How does a protein grip a surface that offers few large side chains to hold? On this sialate O-acetylesterase from Verrucomicrobiae, the site is the alanine-rich end of a helix and the loop that follows it. A binder must fit closely around small methyl groups and satisfy exposed backbone, with charged residues nearby. All structures and outcomes here are computed, and none rests on a binding measurement.

The target sequence: MKTRAQFLTFLTFAVLATTCVSQVQAQGGKTPDVVFLFIGQSNMAGRAAIEAEDEGVIPGALLWNIGEKKWEPAEAPFNRYSPHRKELSMQRLNPGPSFAKAWLAANPGKTIGIVCSVRGGTKIEEWEKGREKPFPLYDSAIAATKEALAAGGAKLGGILWHQGEGNSGAAAAYPEKLSRLVETLRQEFGNPALPFVFGQIGQWNPDYAAFNTMIVEQPARIPHSACVRTDGLTNIDDAHFDSKSQRELGRRYFDAWKSLQ

The starting binder, a nanobody: QVQLQESGGGLVEAGGSLRLSCLGSGLTSRFFAMGWFRQAPGKEREFVASILWSDGSTNYADSVKGRFTISRDNAKNTVYLQMSSLKPEDTAVYYCAGVSGNAWQVWGQGTQVTVSS

Co-folded model of the target and the binder:
Amino acid sequence: MKTRAQFLTFLTFAVLATTCVSQVQAQGGKTPDVVFLFIGQSNMAGRAAIEAEDEGVIPGALLWNIGEKKWEPAEAPFNRYSPHRKELSMQRLNPGPSFAKAWLAANPGKTIGIVCSVRGGTKIEEWEKGREKPFPLYDSAIAATKEALAAGGAKLGGILWHQGEGNSGAAAAYPEKLSRLVETLRQEFGNPALPFVFGQIGQWNPDYAAFNTMIVEQPARIPHSACVRTDGLTNIDDAHFDSKSQRELGRRYFDAWKSLQ
Amino acid sequence: QVQLQESGGGLVEAGGSLRLSCLGSGLTSRFFAMGWFRQAPGKEREFVASILWSDGSTNYADSVKGRFTISRDNAKNTVYLQMSSLKPEDTAVYYCAGVSGNAWQVWGQGTQVTVSS
Repeated sequence: MKTRAQFLTFLTFAVLATTCVSQVQAQGGKTPDVVFLFIGQSNMAGRAAIEAEDEGVIPGALLWNIGEKKWEPAEAPFNRYSPHRKELSMQRLNPGPSFAKAWLAANPGKTIGIVCSVRGGTKIEEWEKGREKPFPLYDSAIAATKEALAAGGAKLGGILWHQGEGNSGAAAAYPEKLSRLVETLRQEFGNPALPFVFGQIGQWNPDYAAFNTMIVEQPARIPHSACVRTDGLTNIDDAHFDSKSQRELGRRYFDAWKSLQ
Repeated sequence: QVQLQESGGGLVEAGGSLRLSCLGSGLTSRFFAMGWFRQAPGKEREFVASILWSDGSTNYADSVKGRFTISRDNAKNTVYLQMSSLKPEDTAVYYCAGVSGNAWQVWGQGTQVTVSS
């Protein structure tokens, strides 16, 4: 009996060790169960500092390497492979890492994939299909996402958009442009119910007030969409969220996405 | 409407070769990629290889890179997986699949590949 128990105990430890090794290897060689596309301007590109708590590989998250066309273990900065701007100082902390962590906590044993194709300093008009200046932003994001799906990303689970600072002076014109962007994205992926999540911009800047009032109304115009509020979030400058707020923004993006499920 | 049918599986010795075929019927032009997944007993289904419909570019899982080759025949609406240097670890049911819209949505019934040591 004691000899059998010791044998069973050693087999149990061996099985547990094998299981741990298998999970680590599967994570390194897995493809995503769901893919998310991140697009927008500088707050989605990432201007906030990457702090110690943001460092390192996120277990269960994969980042699409746009240049090498492969999935790799995800770590901040998530916008590092954007073809639109190469300087890493312009691609720091964005909402991606905290969104991924929130998704993984809600989906144990599953793998999330991130495609991040963002450029700061852009207006929504520059994201229209077929626009070439300053860069083919829409077309590049679509191509990267289709390549990521073709490389084994099981499905596109949603599109996360953060942009509006460049359009804050013309807030009344934004609703039609946002609706049109969403329509073309959904047509591109053949899914009229594709989840689309977007957000308010900084509340601390009074020049953004008209935009922030308008943007929270847009889910009533765009089915299967949700708007993230930015109440209580804080800044590093007139336009950009600080690191604490970027982490909270990612959690709020996840909650908004989840509400569409 | 779209159906995928795999063929070419079987038993092969380690180091051997097999060629899998996937015949598409229906409106496969709605796919932007087709490819192969596999599922070994007790494991999750995993990506093997794919080919983009638009330009023929290919993707491979690291575990098969250099040993497997995906190709297509546009005239026959068929995708192939040439498997060489097969290992016992390649033993699985192999599924052909297509990406339509935003997901890998269309799947074949699967074909068994068994690699004996």

Residues are numbered sequentially along each chain, without an antibody numbering scheme. At the start, the binder's Ala33, Ser50 and Leu52 surround the target's Ala150, while Phe32, Phe47 and Asn59 touch nearby residues. In the binder's CDR3 loop, Asn102 and Trp104 form hydrogen bonds to the target's backbone. Each candidate makes one swap in the running best, initially this design.

Problem: Would A33H, in CDR1, strengthen the binder's grip on the target?

Solution: No, the predicted grip is far weaker. The binder's Ala33 rests against the target's Ala150, methyl against methyl. With histidine, the model finds no reliable binding arrangement, plausibly because the ring needs more room than this spot allows.

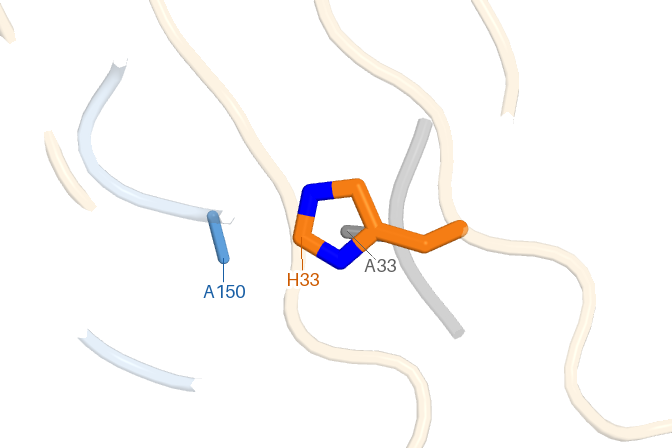
A33H overlaid on the earlier pose near the target's Ala150, with the old side chain gray, the new one orange and target residues blue. Throughout, dashed lines are the polar contacts of just the one model drawn; the description keeps to bonds found in a majority of the models.

Problem: Relative to the running best, is the S50W candidate a tighter or a looser binder?

Solution: Much looser, by prediction. Ser50 in the binder's CDR2 hydrogen-bonds to the backbone of the target's Ala150. Tryptophan replaces a small hydroxyl with a bulky ring system that probably cannot fit, and the candidate's placement becomes uncertain.

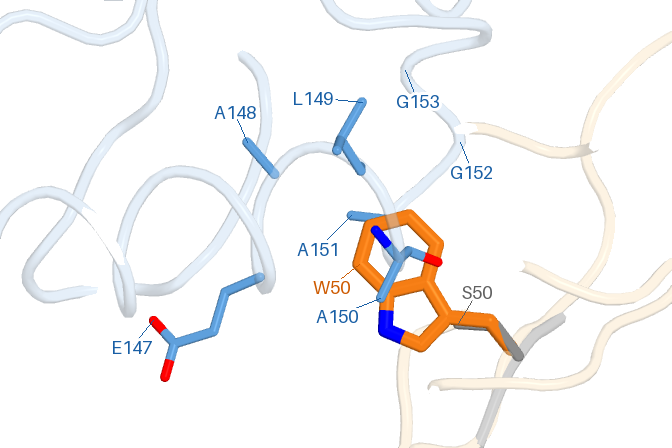
S50W overlaid on the earlier pose, beside target residues Glu147 through Gly153.

Problem: Is A103E, in CDR3, affinity-enhancing, affinity-reducing or affinity-neutral?

Solution: Affinity-enhancing, as computed. The binder's Ala103 lies against the target's Lys155, and glutamate keeps that contact. Its longer chain and negative charge may suit the positive lysine, although no salt bridge is seen. Glu103 enters the running best.

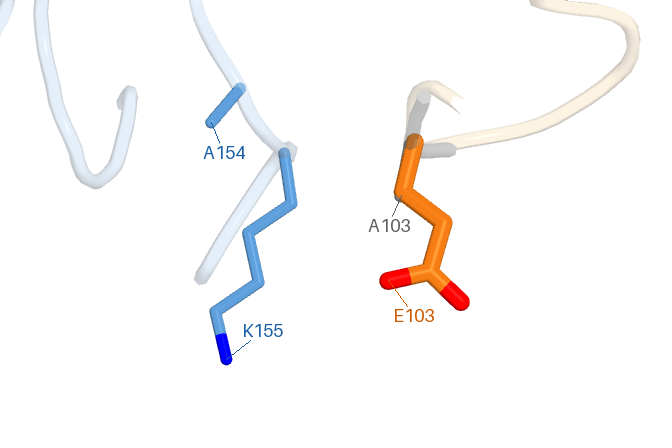
A103E with the target's Ala154 and Lys155.

Problem: Would the neighbouring swap N102D strengthen the grip?

Solution: No, modelled binding weakens greatly. The binder's Asn102 makes backbone-to-backbone hydrogen bonds with the target's Leu156 and Phe189, adds another to the Leu156 backbone, and now touches Asn191. The aspartate candidate has no dependable pose. Aspartate is similar in shape, but it lacks the amide's hydrogen-bond donor and likely sets a negative charge against backbone oxygens.

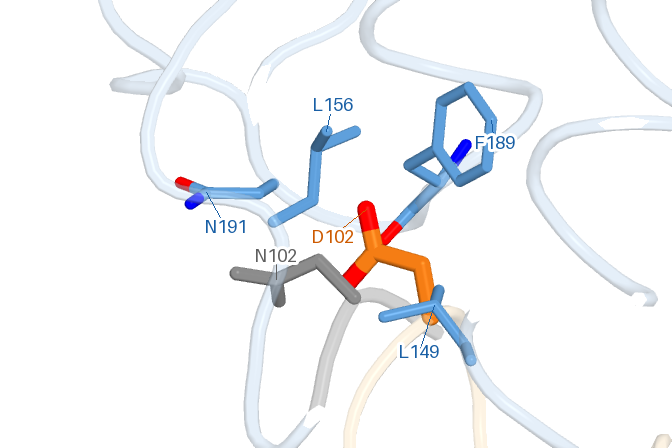
N102D overlaid on the earlier pose, among the target's Leu149, Leu156, Phe189 and Asn191.

Problem: Does S50R make a tighter or a looser binder than the running best?

Solution: A far looser one is predicted, and the model cannot settle on a complex. Arginine can donate hydrogen bonds, but it is probably much too long to reproduce the one between the binder's Ser50 and the backbone of the target's Ala150.

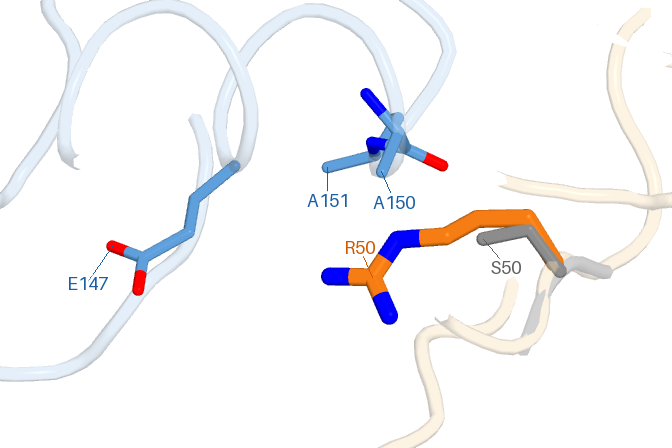
S50R overlaid on the earlier pose, near the target's Glu147, Ala150 and Ala151.

Problem: How would you categorise the effect of G101L, in CDR3, on affinity?

Solution: Strongly affinity-reducing, in the prediction. The binder's Gly101 only grazes the target's Leu149 and Phe189. Leucine might seem a natural partner for both, yet no convincing pose emerges. The loop may need glycine's small size or its freedom to adopt unusual backbone angles.

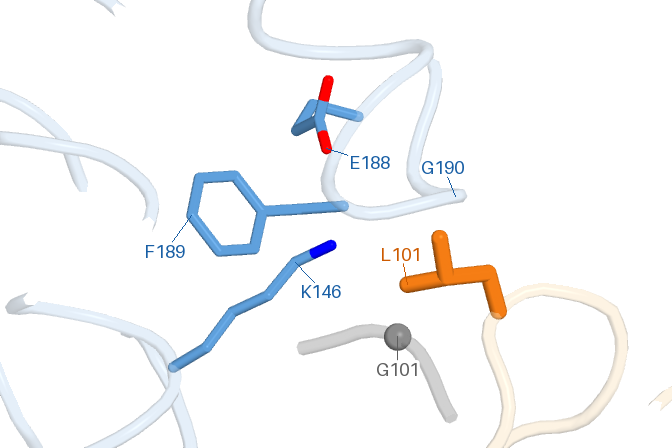
G101L overlaid on the earlier pose, near the target's Lys146, Glu188, Phe189 and Gly190.

Problem: Would L52V, in CDR2, give the binder a firmer hold?

Solution: No, the expected hold is far weaker. The binder's Leu52 leans on the target's Ala150, whereas the valine candidate cannot be placed reliably. Valine is also nonpolar, but it is shorter and branches nearer the backbone, so it may not cover the same surface.

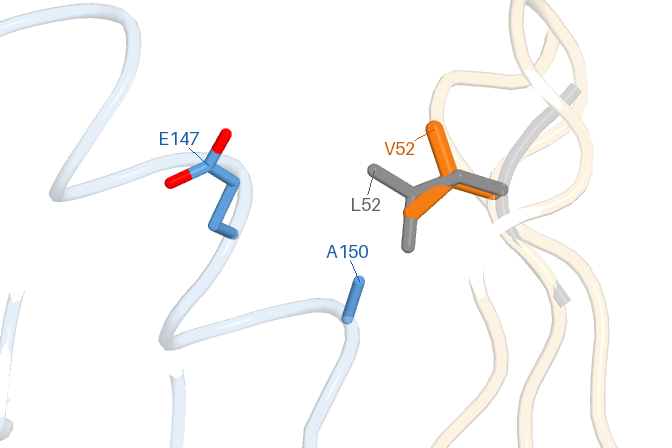
L52V overlaid on the earlier pose, beside the target's Glu147 and Ala150.

Problem: Is the A33V candidate tighter or looser than the running best?

Solution: Far looser, as modelled, with no trustworthy pose. Valine preserves the nonpolar character of the binder's Ala33 and adds just two methyl groups. Together with histidine, this suggests that space against the target's Ala150 is the constraint.

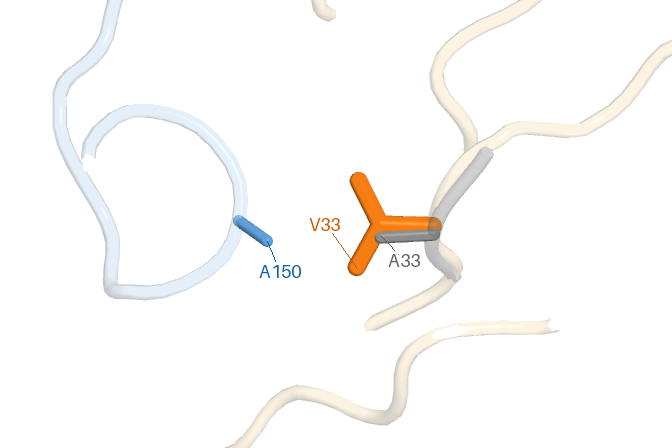
A33V overlaid on the earlier pose, next to the target's Ala150.

Problem: Does E103D enhance affinity, reduce it or leave it unchanged?

Solution: It sharply reduces predicted affinity. The binder's Glu103 lies along the target's Lys155, while aspartate, one carbon shorter, leaves the binding arrangement unresolved. Charge alone cannot explain this, and neither can reach, since alanine is tolerated. A carboxylate so near the backbone may disturb the loop, but the contacts do not settle the matter.

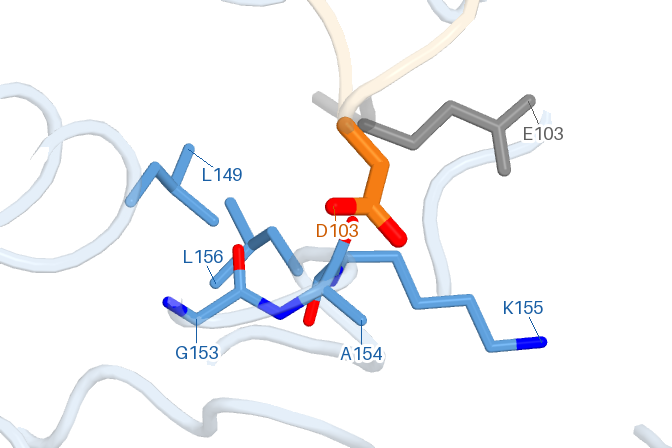
E103D overlaid on the earlier pose, with the target's Leu149 and Gly153 through Leu156.

Problem: Would L52K strengthen the binder's grip?

Solution: No, the computed grip weakens greatly. Lysine could in principle pair with the target's Glu147, but no credible complex is found. A flexible, charged chain is probably a poor substitute for the branched hydrocarbon that the binder's Leu52 presents to the target's Ala150.

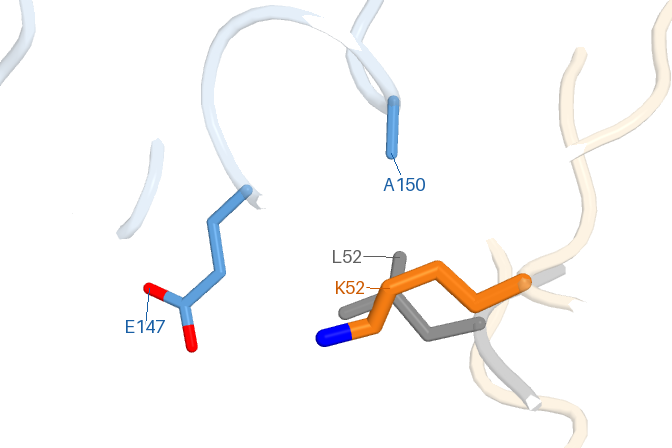
L52K with the target's Glu147 and Ala150.

Problem: Does N59F, in CDR2, make the binder tighter or looser?

Solution: Much tighter, by prediction. The binder's Asn59 touches only the target's Ala151, whereas phenylalanine spreads across Trp64, Glu147, Ala150 and Ala151. The ring probably helps by burying more nonpolar surface, bridging the helix and a neighbouring strand.

The gain comes despite some apparent costs. The binder's Asp55 approaches the like-charged Glu147 of the target, and the binder's Leu52 and Asn102 lose their packing against Ala150 and Asn191, respectively. Phe59 joins Glu103 in the running best.

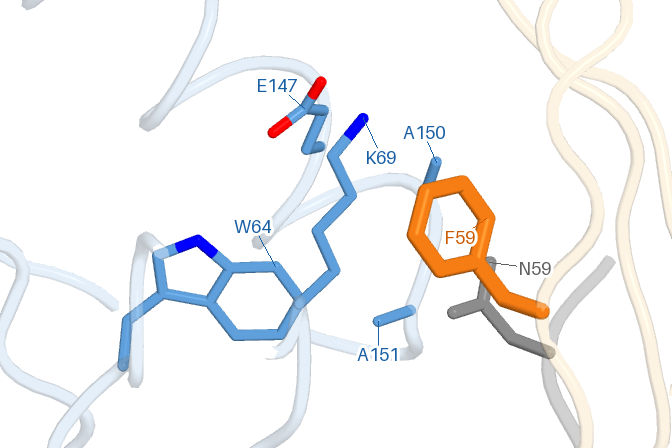
N59F among the target's Trp64, Lys69, Glu147, Ala150 and Ala151.

Problem: With Phe59 in place, how would you categorise G101L?

Solution: As strongly affinity-reducing, according to the model. Here the binder's Gly101 brushes the target's Phe189 and Gly190. Leucine does yield a pose this time and presses against Gly190, so the added contact does not explain the loss. Strain in the binder's loop would fit both results for this swap.

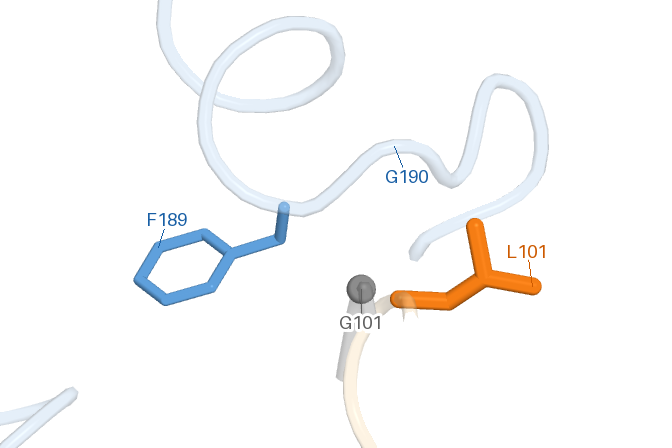
G101L beside the target's Phe189 and Gly190.

Problem: Would S50D improve the binder's hold on the target?

Solution: No, the predicted hold is far weaker, and the pose is uncertain. Aspartate is much smaller than tryptophan or arginine, but it cannot donate a hydrogen bond, as the binder's Ser50 presumably does to the backbone of the target's Ala150. All three results point to a need for a small, neutral donor.

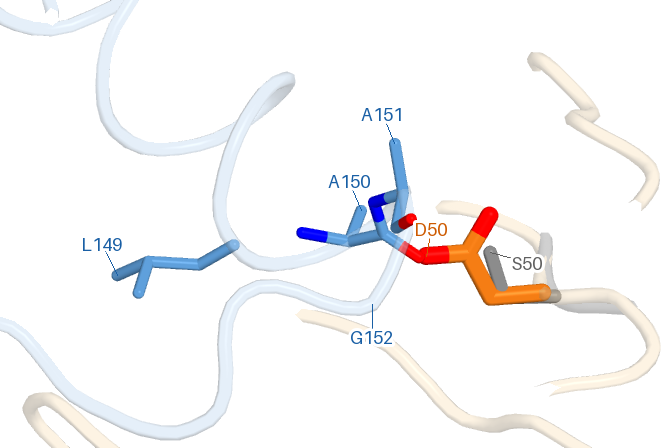
S50D overlaid on the earlier pose, beside target residues Leu149 through Gly152.

Problem: Relative to the running best, is V99I, in CDR3, tighter or looser?

Solution: Tighter, as computed. The binder's Val99 scarcely reaches the target's Leu149, while isoleucine sits against it. The extra carbon seems to close a small nonpolar gap while preserving valine's branching. The binder's Asn102 also regains contact with the target's Asn191. Ile99 is carried forward.

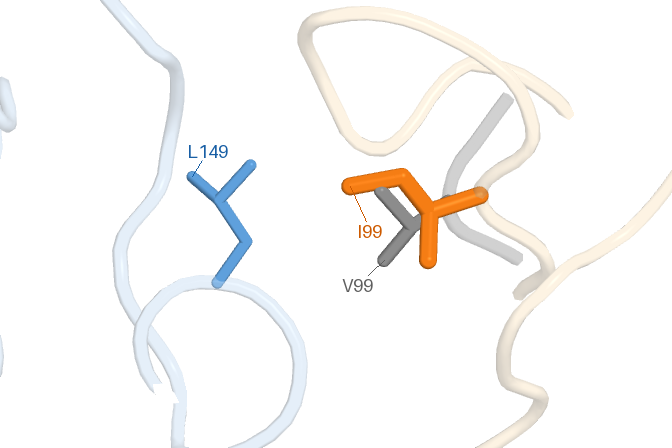
V99I against the target's Leu149.

The best design overall combines A103E, N59F and V99I. It has a confidently modelled interface and is predicted to bind far better than the starting nanobody.

Its sequence: QVQLQESGGGLVEAGGSLRLSCLGSGLTSRFFAMGWFRQAPGKEREFVASILWSDGSTFYADSVKGRFTISRDNAKNTVYLQMSSLKPEDTAVYYCAGISGNEWQVWGQGTQVTVSS

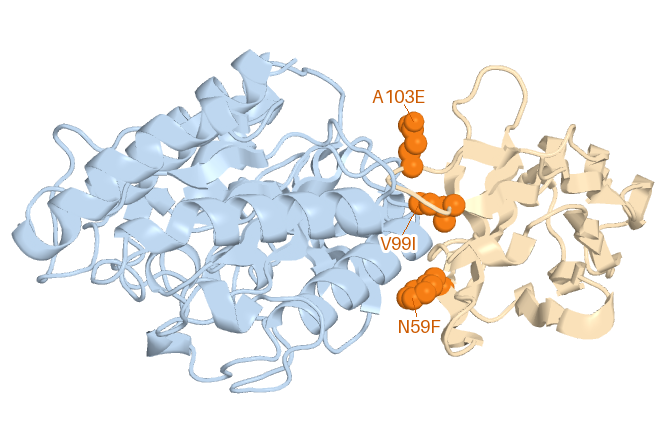
The final complex, with the target pale blue, the binder pale orange and the side chains that differ from the start as orange spheres.

What, then, does this target want? The predictions favor a close fit around its Ala150, supplied by a tiny side chain at binder position 33, serine's hydroxyl at 50 and leucine at 52, which touches Ala150 again in the final model. They also favor a CDR3 that meets the target's backbone, with glycine at 101 and a neutral amide at 102. The binder's Trp104, Phe32 and Phe47 contribute aromatic contacts, though no swap tests them.

Predicted gains lie around that core: an aromatic ring at binder position 59 reaching the target's Trp64, isoleucine at 99 against Leu149, and glutamate at 103 beside Lys155. The binder's Glu44 ends up near the target's Asp33, a possible repulsion that remains untested. The predictions argue against added bulk at binder positions 33, 50 and 101, a shorter or charged side chain at 52, and aspartate at 50, 102 or 103.